The target, a bacterial carbon-monoxide dehydrogenase (acceptor), possibly one domain of it: MLHQFTYAAPRSTSEPLSILDDQAEKAKILAGGTDLLVNIHNRVMKPQLVVDIKKVAGYEGISYSPTEGLIFRPTVTINDILRDPSVRDHYPLLQDCGHDLASYQVRNRAPIMGNVVNASPCSDMAPALLCLGAQARIASSKGTREVPFKEFFTGVKKTVLSPTEVLEAIVIPAASAGGRGAYRKLKRINGHDLGIIGVAVYIKGDVLRIAVSSAAPTPVVTLDLPASIPIEDAVVAARNIINPISDVRCSKEYREFMVEVFVKRLLQEIRK

The starting binder, a nanobody: EVQLVESGGGLVQAGGSLRLSCVASGIDISENSMAWYRQPPGNERDWVATIYEDLTFYADSVKGRFTVSRDNAKNTLYLQMNSLEPEDTATYYCWDFQNRIWGQGTLVTVSS

The two are predicted to dock like this:
Amino acid sequence: MLHQFTYAAPRSTSEPLSILDDQAEKAKILAGGTDLLVNIHNRVMKPQLVVDIKKVAGYEGISYSPTEGLIFRPTVTINDILRDPSVRDHYPLLQDCGHDLASYQVRNRAPIMGNVVNASPCSDMAPALLCLGAQARIASSKGTREVPFKEFFTGVKKTVLSPTEVLEAIVIPAASAGGRGAYRKLKRINGHDLGIIGVAVYIKGDVLRIAVSSAAPTPVVTLDLPASIPIEDAVVAARNIINPISDVRCSKEYREFMVEVFVKRLLQEIRK
Amino acid sequence: EVQLVESGGGLVQAGGSLRLSCVASGIDISENSMAWYRQPPGNERDWVATIYEDLTFYADSVKGRFTVSRDNAKNTLYLQMNSLEPEDTATYYCWDFQNRIWGQGTLVTVSS
Repeated sequence: MLHQFTYAAPRSTSEPLSILDDQAEKAKILAGGTDLLVNIHNRVMKPQLVVDIKKVAGYEGISYSPTEGLIFRPTVTINDILRDPSVRDHYPLLQDCGHDLASYQVRNRAPIMGNVVNASPCSDMAPALLCLGAQARIASSKGTREVPFKEFFTGVKKTVLSPTEVLEAIVIPAASAGGRGAYRKLKRINGHDLGIIGVAVYIKGDVLRIAVSSAAPTPVVTLDLPASIPIEDAVVAARNIINPISDVRCSKEYREFMVEVFVKRLLQEIRK
Repeated sequence: EVQLVESGGGLVQAGGSLRLSCVASGIDISENSMAWYRQPPGNERDWVATIYEDLTFYADSVKGRFTVSRDNAKNTLYLQMNSLEPEDTATYYCWDFQNRIWGQGTLVTVSS
């Protein structure tokens, strides 16, 4: 049943970009997760070429410095993030979000890049990335560009990436290191449920951010708020950025209510 | 380059009113969360009011007396201060949350 495709395993950073220039929509990036291969197997996707980036020099690892912040390269998995001492010490919110994502076995193979490029409204990692002011470093044959993750998601399963571009890094700014954050996800069913909503809150210095997943077509984040804002006003700000739907999992009104509950709970937690 | 310049401070009697202005350059103020802070003599800087898209938020100590607003055509943030009390005496600062930049401040003195 597997759709037939050509396989390439480049070793240099220029090679994937050259292939994408030539093949555009006909080529898809394989970074290590199972989602691409499952989608090909189920005939959701029919690429002519799969570009396996796992052996590209410089495409692996997490780095941290006080000046550059935290950098995730394309093959970094969720479990890599959960085990990394720099993430634990400087950006623990990323680990809070990662624990709710999928099974342990999926987290061993699932790169964070695949999670964000898929652009599901239900992404567990997106709320932390948004709160922390993460940037997408996007590469093409023409060079690189930086895009804030608050601008990266353009619709349900849509991003700013063109077919000839690679998400080459996720950069979390040094300025957002050392803040306090918390994340909570409402699940209807235990386990690997996509969830009904996810909420992250984050305070660094005088700044509060609130990010919400599964309550809009894309993950969303507030503009910066005063860290001392009254909790009821923080709830108003969070309601301003969401646009939930009613579906079989729950009503629009219940999603709005649970966003309010989680914002209050999480702010009470991180302010203590 | 983002630049914030406050003006409109001065001496006013208790019960009086004053309007502060913060002229912004290098940003469109409709795109940013903007705030007023104040620093009373000998104290730390306190949050006063925030404008966030079309929403406004206020510290409890100023609710009902102060109004934050902006004029997109003039790229200017305002703070209308009514029913001033001696406790409102402070240097007032404009703040841009996105660019993390302060203005130089404008002194407000409220005499009894």

The site comprises a target loop from L223 to P230, a helix carrying D233, V236, A237 and N240, and nearby D206 and V207. Nanobody residues S33, W47, T50, Y52 and F97 meet the loop, E53 and L55 meet the helix, and F57 spans both. Numbering is sequential along each chain and follows no antibody scheme. All structures and binding outcomes here are computed, not measured. Each round alters the incumbent, the best design so far.

## Round 1: R100D

Is the R100D variant predicted to bind the target more strongly?

Result: No, it is predicted to bind far more weakly. R100, in CDR3, lies near target R209, so reversing its charge might seem to relieve repulsion. Yet the variant finds no reliable placement, which the contacts do not explain. The starting design stays.

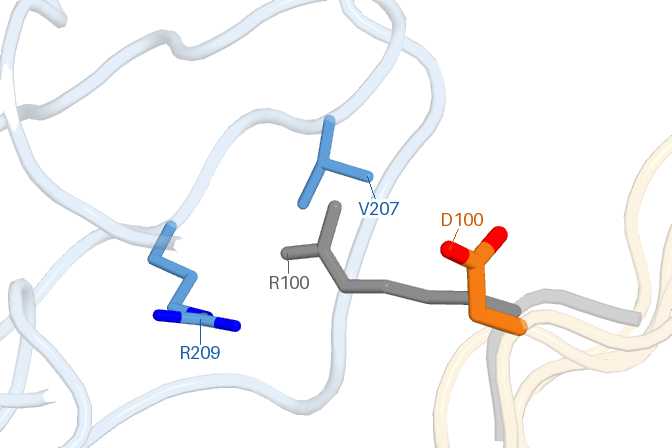
R100D laid onto the incumbent's pose near target V207 and R209, with the old side chain gray, the new one orange and target residues blue. Dashes in these pictures mark polar contacts in a single prediction; the text goes by what most predictions agree on, which may be fewer bonds.

## Round 2: F57I

Going by predicted binding, would I regret ordering F57I?

Result: Probably; modelled binding gets much worse. The CDR2 ring of F57 rests against target I229, D233, V236 and A237. Isoleucine yields no convincing complex, perhaps because a smaller, branched side chain cannot cover that patch. F57 stays.

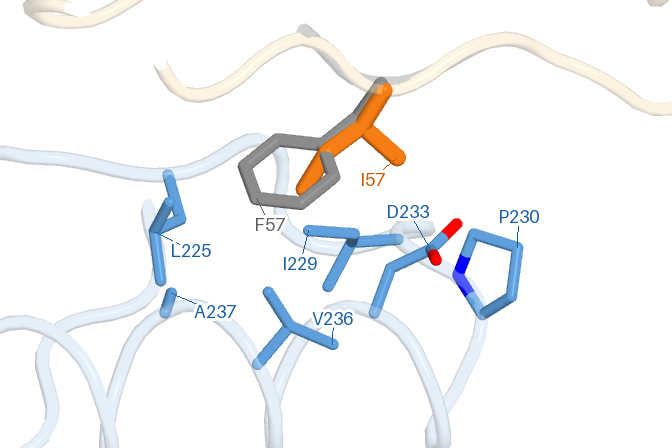
F57I overlaid on the incumbent's pose, facing target I229, D233, V236 and A237.

## Round 3: Q98D/R100D

Should Q98D/R100D be considered a predicted gain-of-binding variant?

Result: No, it suffers a large computed loss and is dropped. In CDR3, Q98 only grazes target L223, and R100 neighbours target R209. With both acidic, the binding position is uncertain. R100D is already damaging alone, so this says little about Q98D.

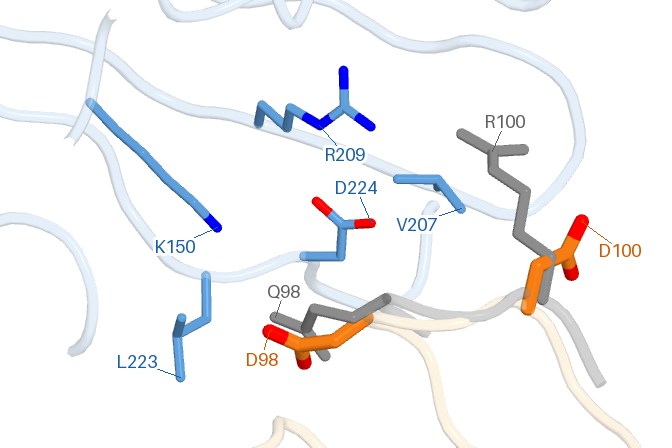
Q98D/R100D overlaid on the incumbent's pose, near target R209, L223 and D224.

## Round 4: N32G/Y52Q

I only have budget for variants expected to improve binding. Does N32G/Y52Q qualify?

Result: It qualifies; predicted binding goes up, and it becomes the incumbent. Y52, in CDR2, lies against target T222, L223 and L225 and hydrogen-bonds to the L223 backbone. Glutamine keeps the L223 packing but bonds to the D224 backbone instead. In CDR1, glycine gives up N32's faint touch on L223.

Elsewhere, binder E53 loses its hydrogen bond to target N240, and binder L55 leaves target V236. The new backbone bond may outweigh these losses, but this round alone cannot divide the credit.

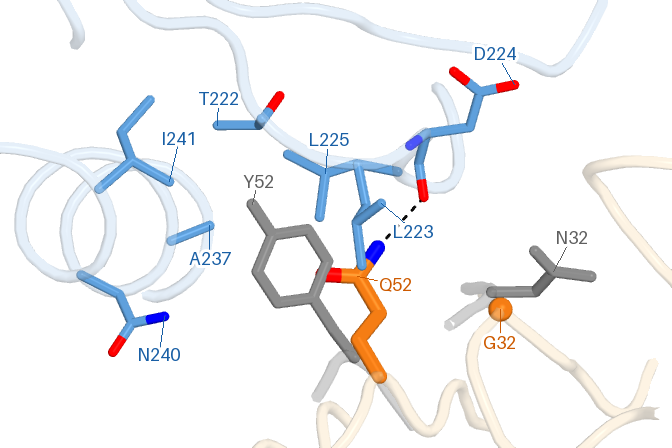
N32G/Y52Q with target T222, L223, D224 and L225.

## Round 5: Q52L

Is Q52L harmful or helpful to the modelled complex?

Result: Harmful, by prediction, so Q52 stays. Leucine contacts target L223 and L225, but its side chain cannot hydrogen-bond to the D224 backbone. Binder L55 regains target V236, while binder F57 loses target L225. The polar bond seems worth more here than extra hydrophobic contact.

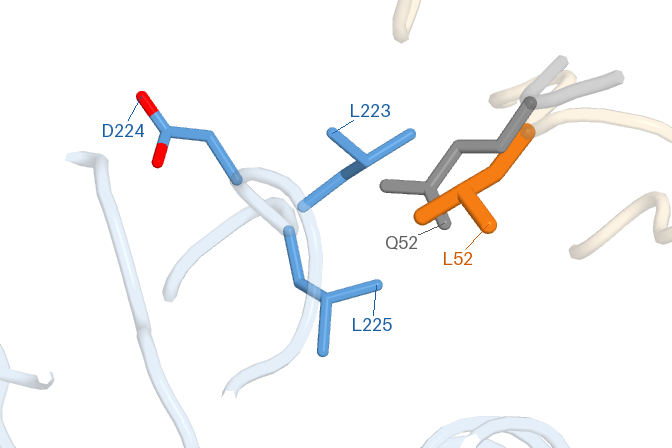
Q52L beside target L223, D224 and L225.

## Round 6: L55Y

Is the target expected to be bound less tightly after L55Y?

Result: Yes, far less tightly in the prediction. L55, in CDR2, leans on N240 of the target helix. The tyrosine variant has no dependable docking arrangement, possibly because the ring fits poorly there. Leucine is kept.

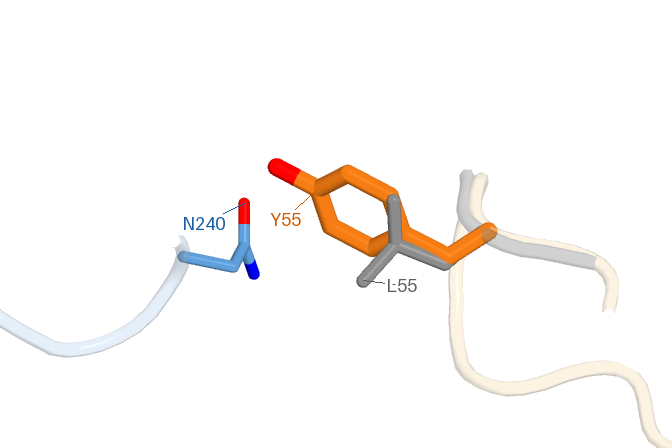
L55Y overlaid on the incumbent's pose, beside target N240.

## Round 7: G32N

Is the G32N variant predicted to bind the target more strongly?

Result: Yes, computed binding strengthens, making this the incumbent. Neither residue holds a steady target contact, so contacts do not explain the gain; asparagine may make CDR1 less flexible. This reversion leaves Y52Q as the only change from the start, which credits glutamine with the gain in round 4.

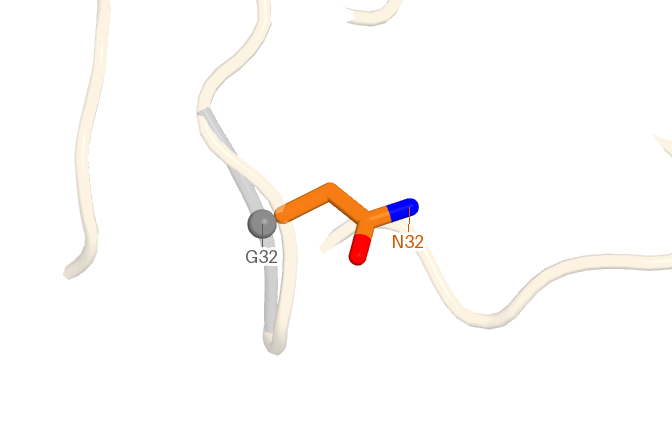
G32N, with no target residue close enough to draw.

## Round 8: L55Q

Would I regret ordering L55Q, as far as predicted binding goes?

Result: Probably; computed binding falls sharply, and L55 stays. Glutamine could in principle hydrogen-bond with target N240, where leucine simply packs, but no trustworthy pose emerges. The position may need a nonpolar surface.

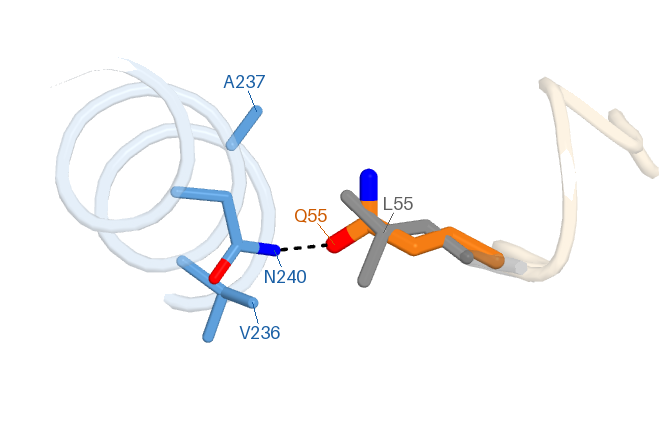
L55Q with target V236, A237 and N240.

## Round 9: L55I/Y58F

Should L55I/Y58F count as a predicted gain of binding?

Result: No, the modelled loss is large, and the pair is discarded. Isoleucine moves the branch point of the side chain resting on target N240. Phenylalanine removes the hydroxyl from CDR2's Y58, which skims target P230 and D233. Both substitutions are conservative, yet the complex becomes uncertain, and either could be responsible.

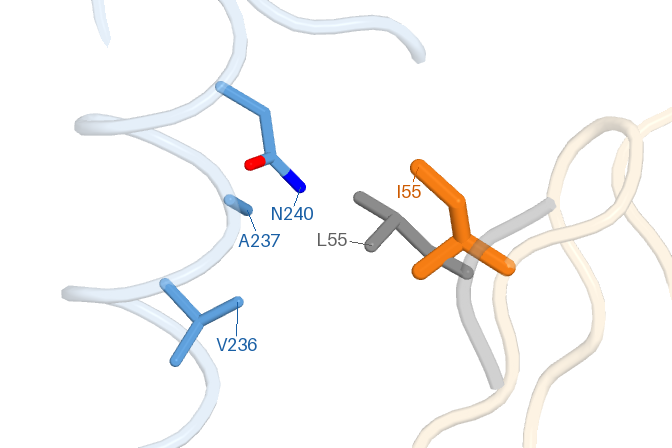
L55I with target V236, A237 and N240.

## Round 10: F97G

My budget covers only predicted improvements. Does F97G qualify?

Result: It doesn't; expected binding goes down. F97, in CDR3, nestles among target V207, D224, L225 and P226. Glycine merely brushes D224, and binder T50 also loses target P226. The ring probably supplies useful buried surface, and it is retained.

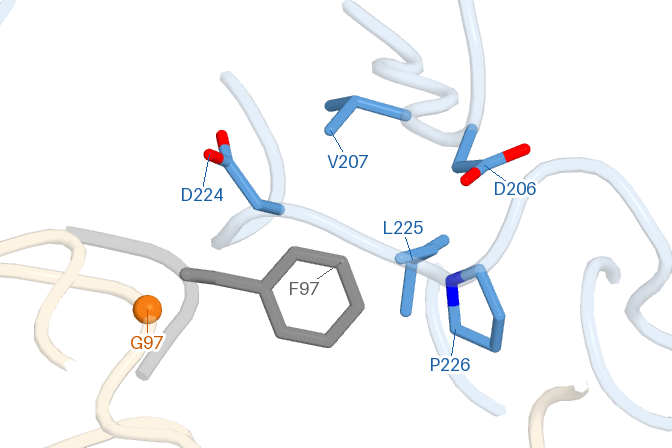
F97G among target V207, D224, L225 and P226.

## Round 11: Q52E/E53P

Does Q52E/E53P help or harm the modelled complex?

Result: It is predicted to do great harm and is rejected. Q52 bonds to the target's D224 backbone and E53 lightly touches target L223, whereas the variant cannot be placed with confidence. Glutamate lacks glutamine's hydrogen-bond donor, and proline may distort CDR2; either could account for the loss.

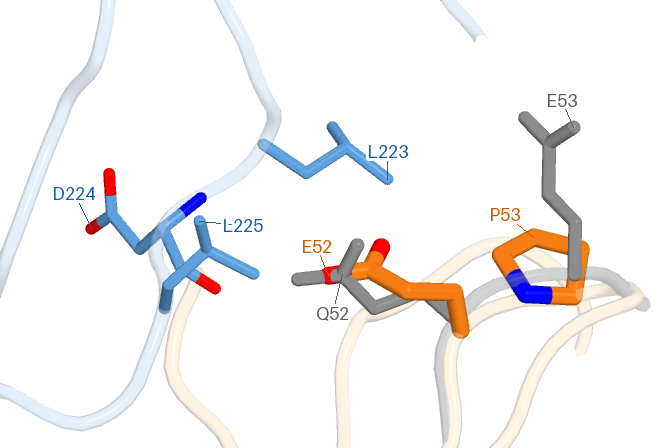
Q52E/E53P overlaid on the incumbent's pose, along target L223, D224 and L225.

## Round 12: E53Y

Will the target be bound less tightly after E53Y, according to the prediction?

Result: No, it is predicted to be bound more tightly, and E53Y joins the incumbent. Where glutamate hardly reaches target L223, tyrosine packs against it, and binder L55 recovers target V236. An aromatic ring plausibly suits the nonpolar L223 better than a carboxylate does.

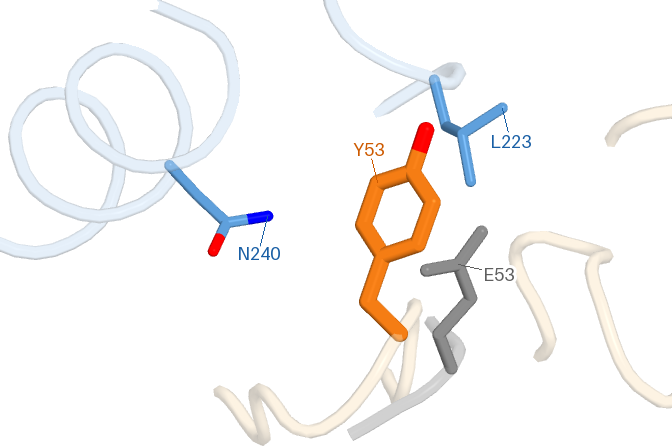
E53Y with target L223 and N240.

## Round 13: F57Y

Is the F57Y variant predicted to bind more strongly?

Result: No, modelled binding is far weaker, so F57 stays. Tyrosine keeps target L225, I229 and D233 but loses V236 and A237. Binder L55 leaves target V236 and N240, and binder S33 loses its bond to the target's D224 backbone, although binder W47 gains target S228. The added hydroxyl seems to push CDR2 off the helix.

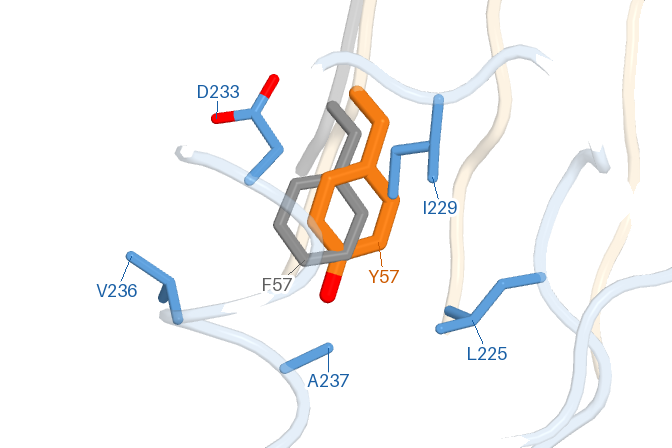
F57Y with target L225, I229, D233, V236 and A237.

## Round 14: E31D/Q52E

Is E31D/Q52E an order I'd regret, judging by predicted binding?

Result: Probably; computed binding gets much worse, and the incumbent stands. E31, in CDR1, only grazes target L223, while Q52 holds the target's D224 backbone. No credible pose remains. Q52E now features in two heavy losses, which makes it the likelier cause, though neither isolates it.

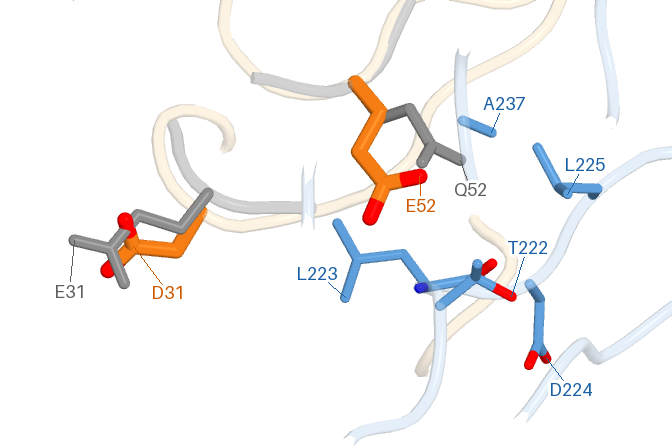
E31D/Q52E overlaid on the incumbent's pose, near target T222, L223, D224 and L225.

## Round 15: Q52D

Should Q52D be considered a gain-of-binding variant in the model?

Result: No, predicted binding drops steeply, and Q52 stays. Glutamine's hold on target L223 and D224 gives way to an ill-defined complex. Aspartate is shorter, lacks a side-chain donor and brings negative charge near acidic D224, any of which could hurt. This strengthens the suspicion against Q52E.

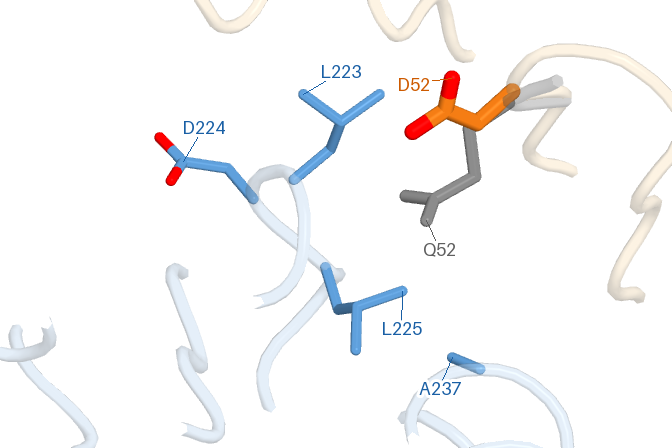
Q52D overlaid on the incumbent's pose, beside target L223, D224 and L225.

## Round 16: E31I

I can pay only for expected gains in binding. Does E31I qualify?

Result: It doesn't; predicted binding is about flat, so E31 stays. Both side chains make only glancing contact with target L223, probably too little for the added hydrophobicity to matter.

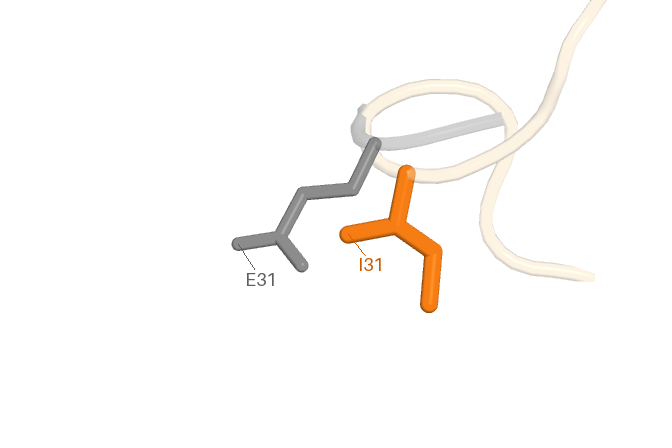
E31I, with no target residue near enough to show.

## The resulting design

The best design is Y52Q/E53Y, predicted to bind far better than the start through a confidently modelled interface: EVQLVESGGGLVQAGGSLRLSCVASGIDISENSMAWYRQPPGNERDWVATIQYDLTFYADSVKGRFTVSRDNAKNTLYLQMNSLEPEDTATYYCWDFQNRIWGQGTLVTVSS

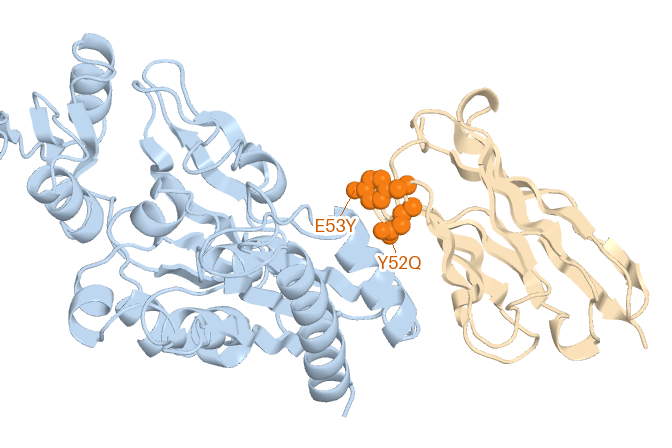
The whole complex, with the target pale blue, the binder pale orange and the Y52Q/E53Y side chains as orange spheres.

The predictions favor a binder that covers this target's nonpolar loop and helix surfaces while hydrogen-bonding to the D224 backbone through binder S33 and Q52. They favor phenylalanine at binder position 57, bridging loop and helix, and at 97, between target V207 and the loop. Position 52 does best with glutamine's neutral amide, 53 with tyrosine against target L223, and 55 with leucine against target V236 and N240.

Other modelled contacts are untested by substitution. Binder W47 and T50 rest on the loop around target P226, binder Y37 hydrogen-bonds to target D206, and binder K63 forms a salt bridge with target D233.

In the binder, the predictions argue against leucine or an acid at 52, tyrosine or glutamine at 55, isoleucine or tyrosine at 57, and glycine at 32 or 97. They also disfavor aspartate at 100, however inviting target R209 looks as a partner.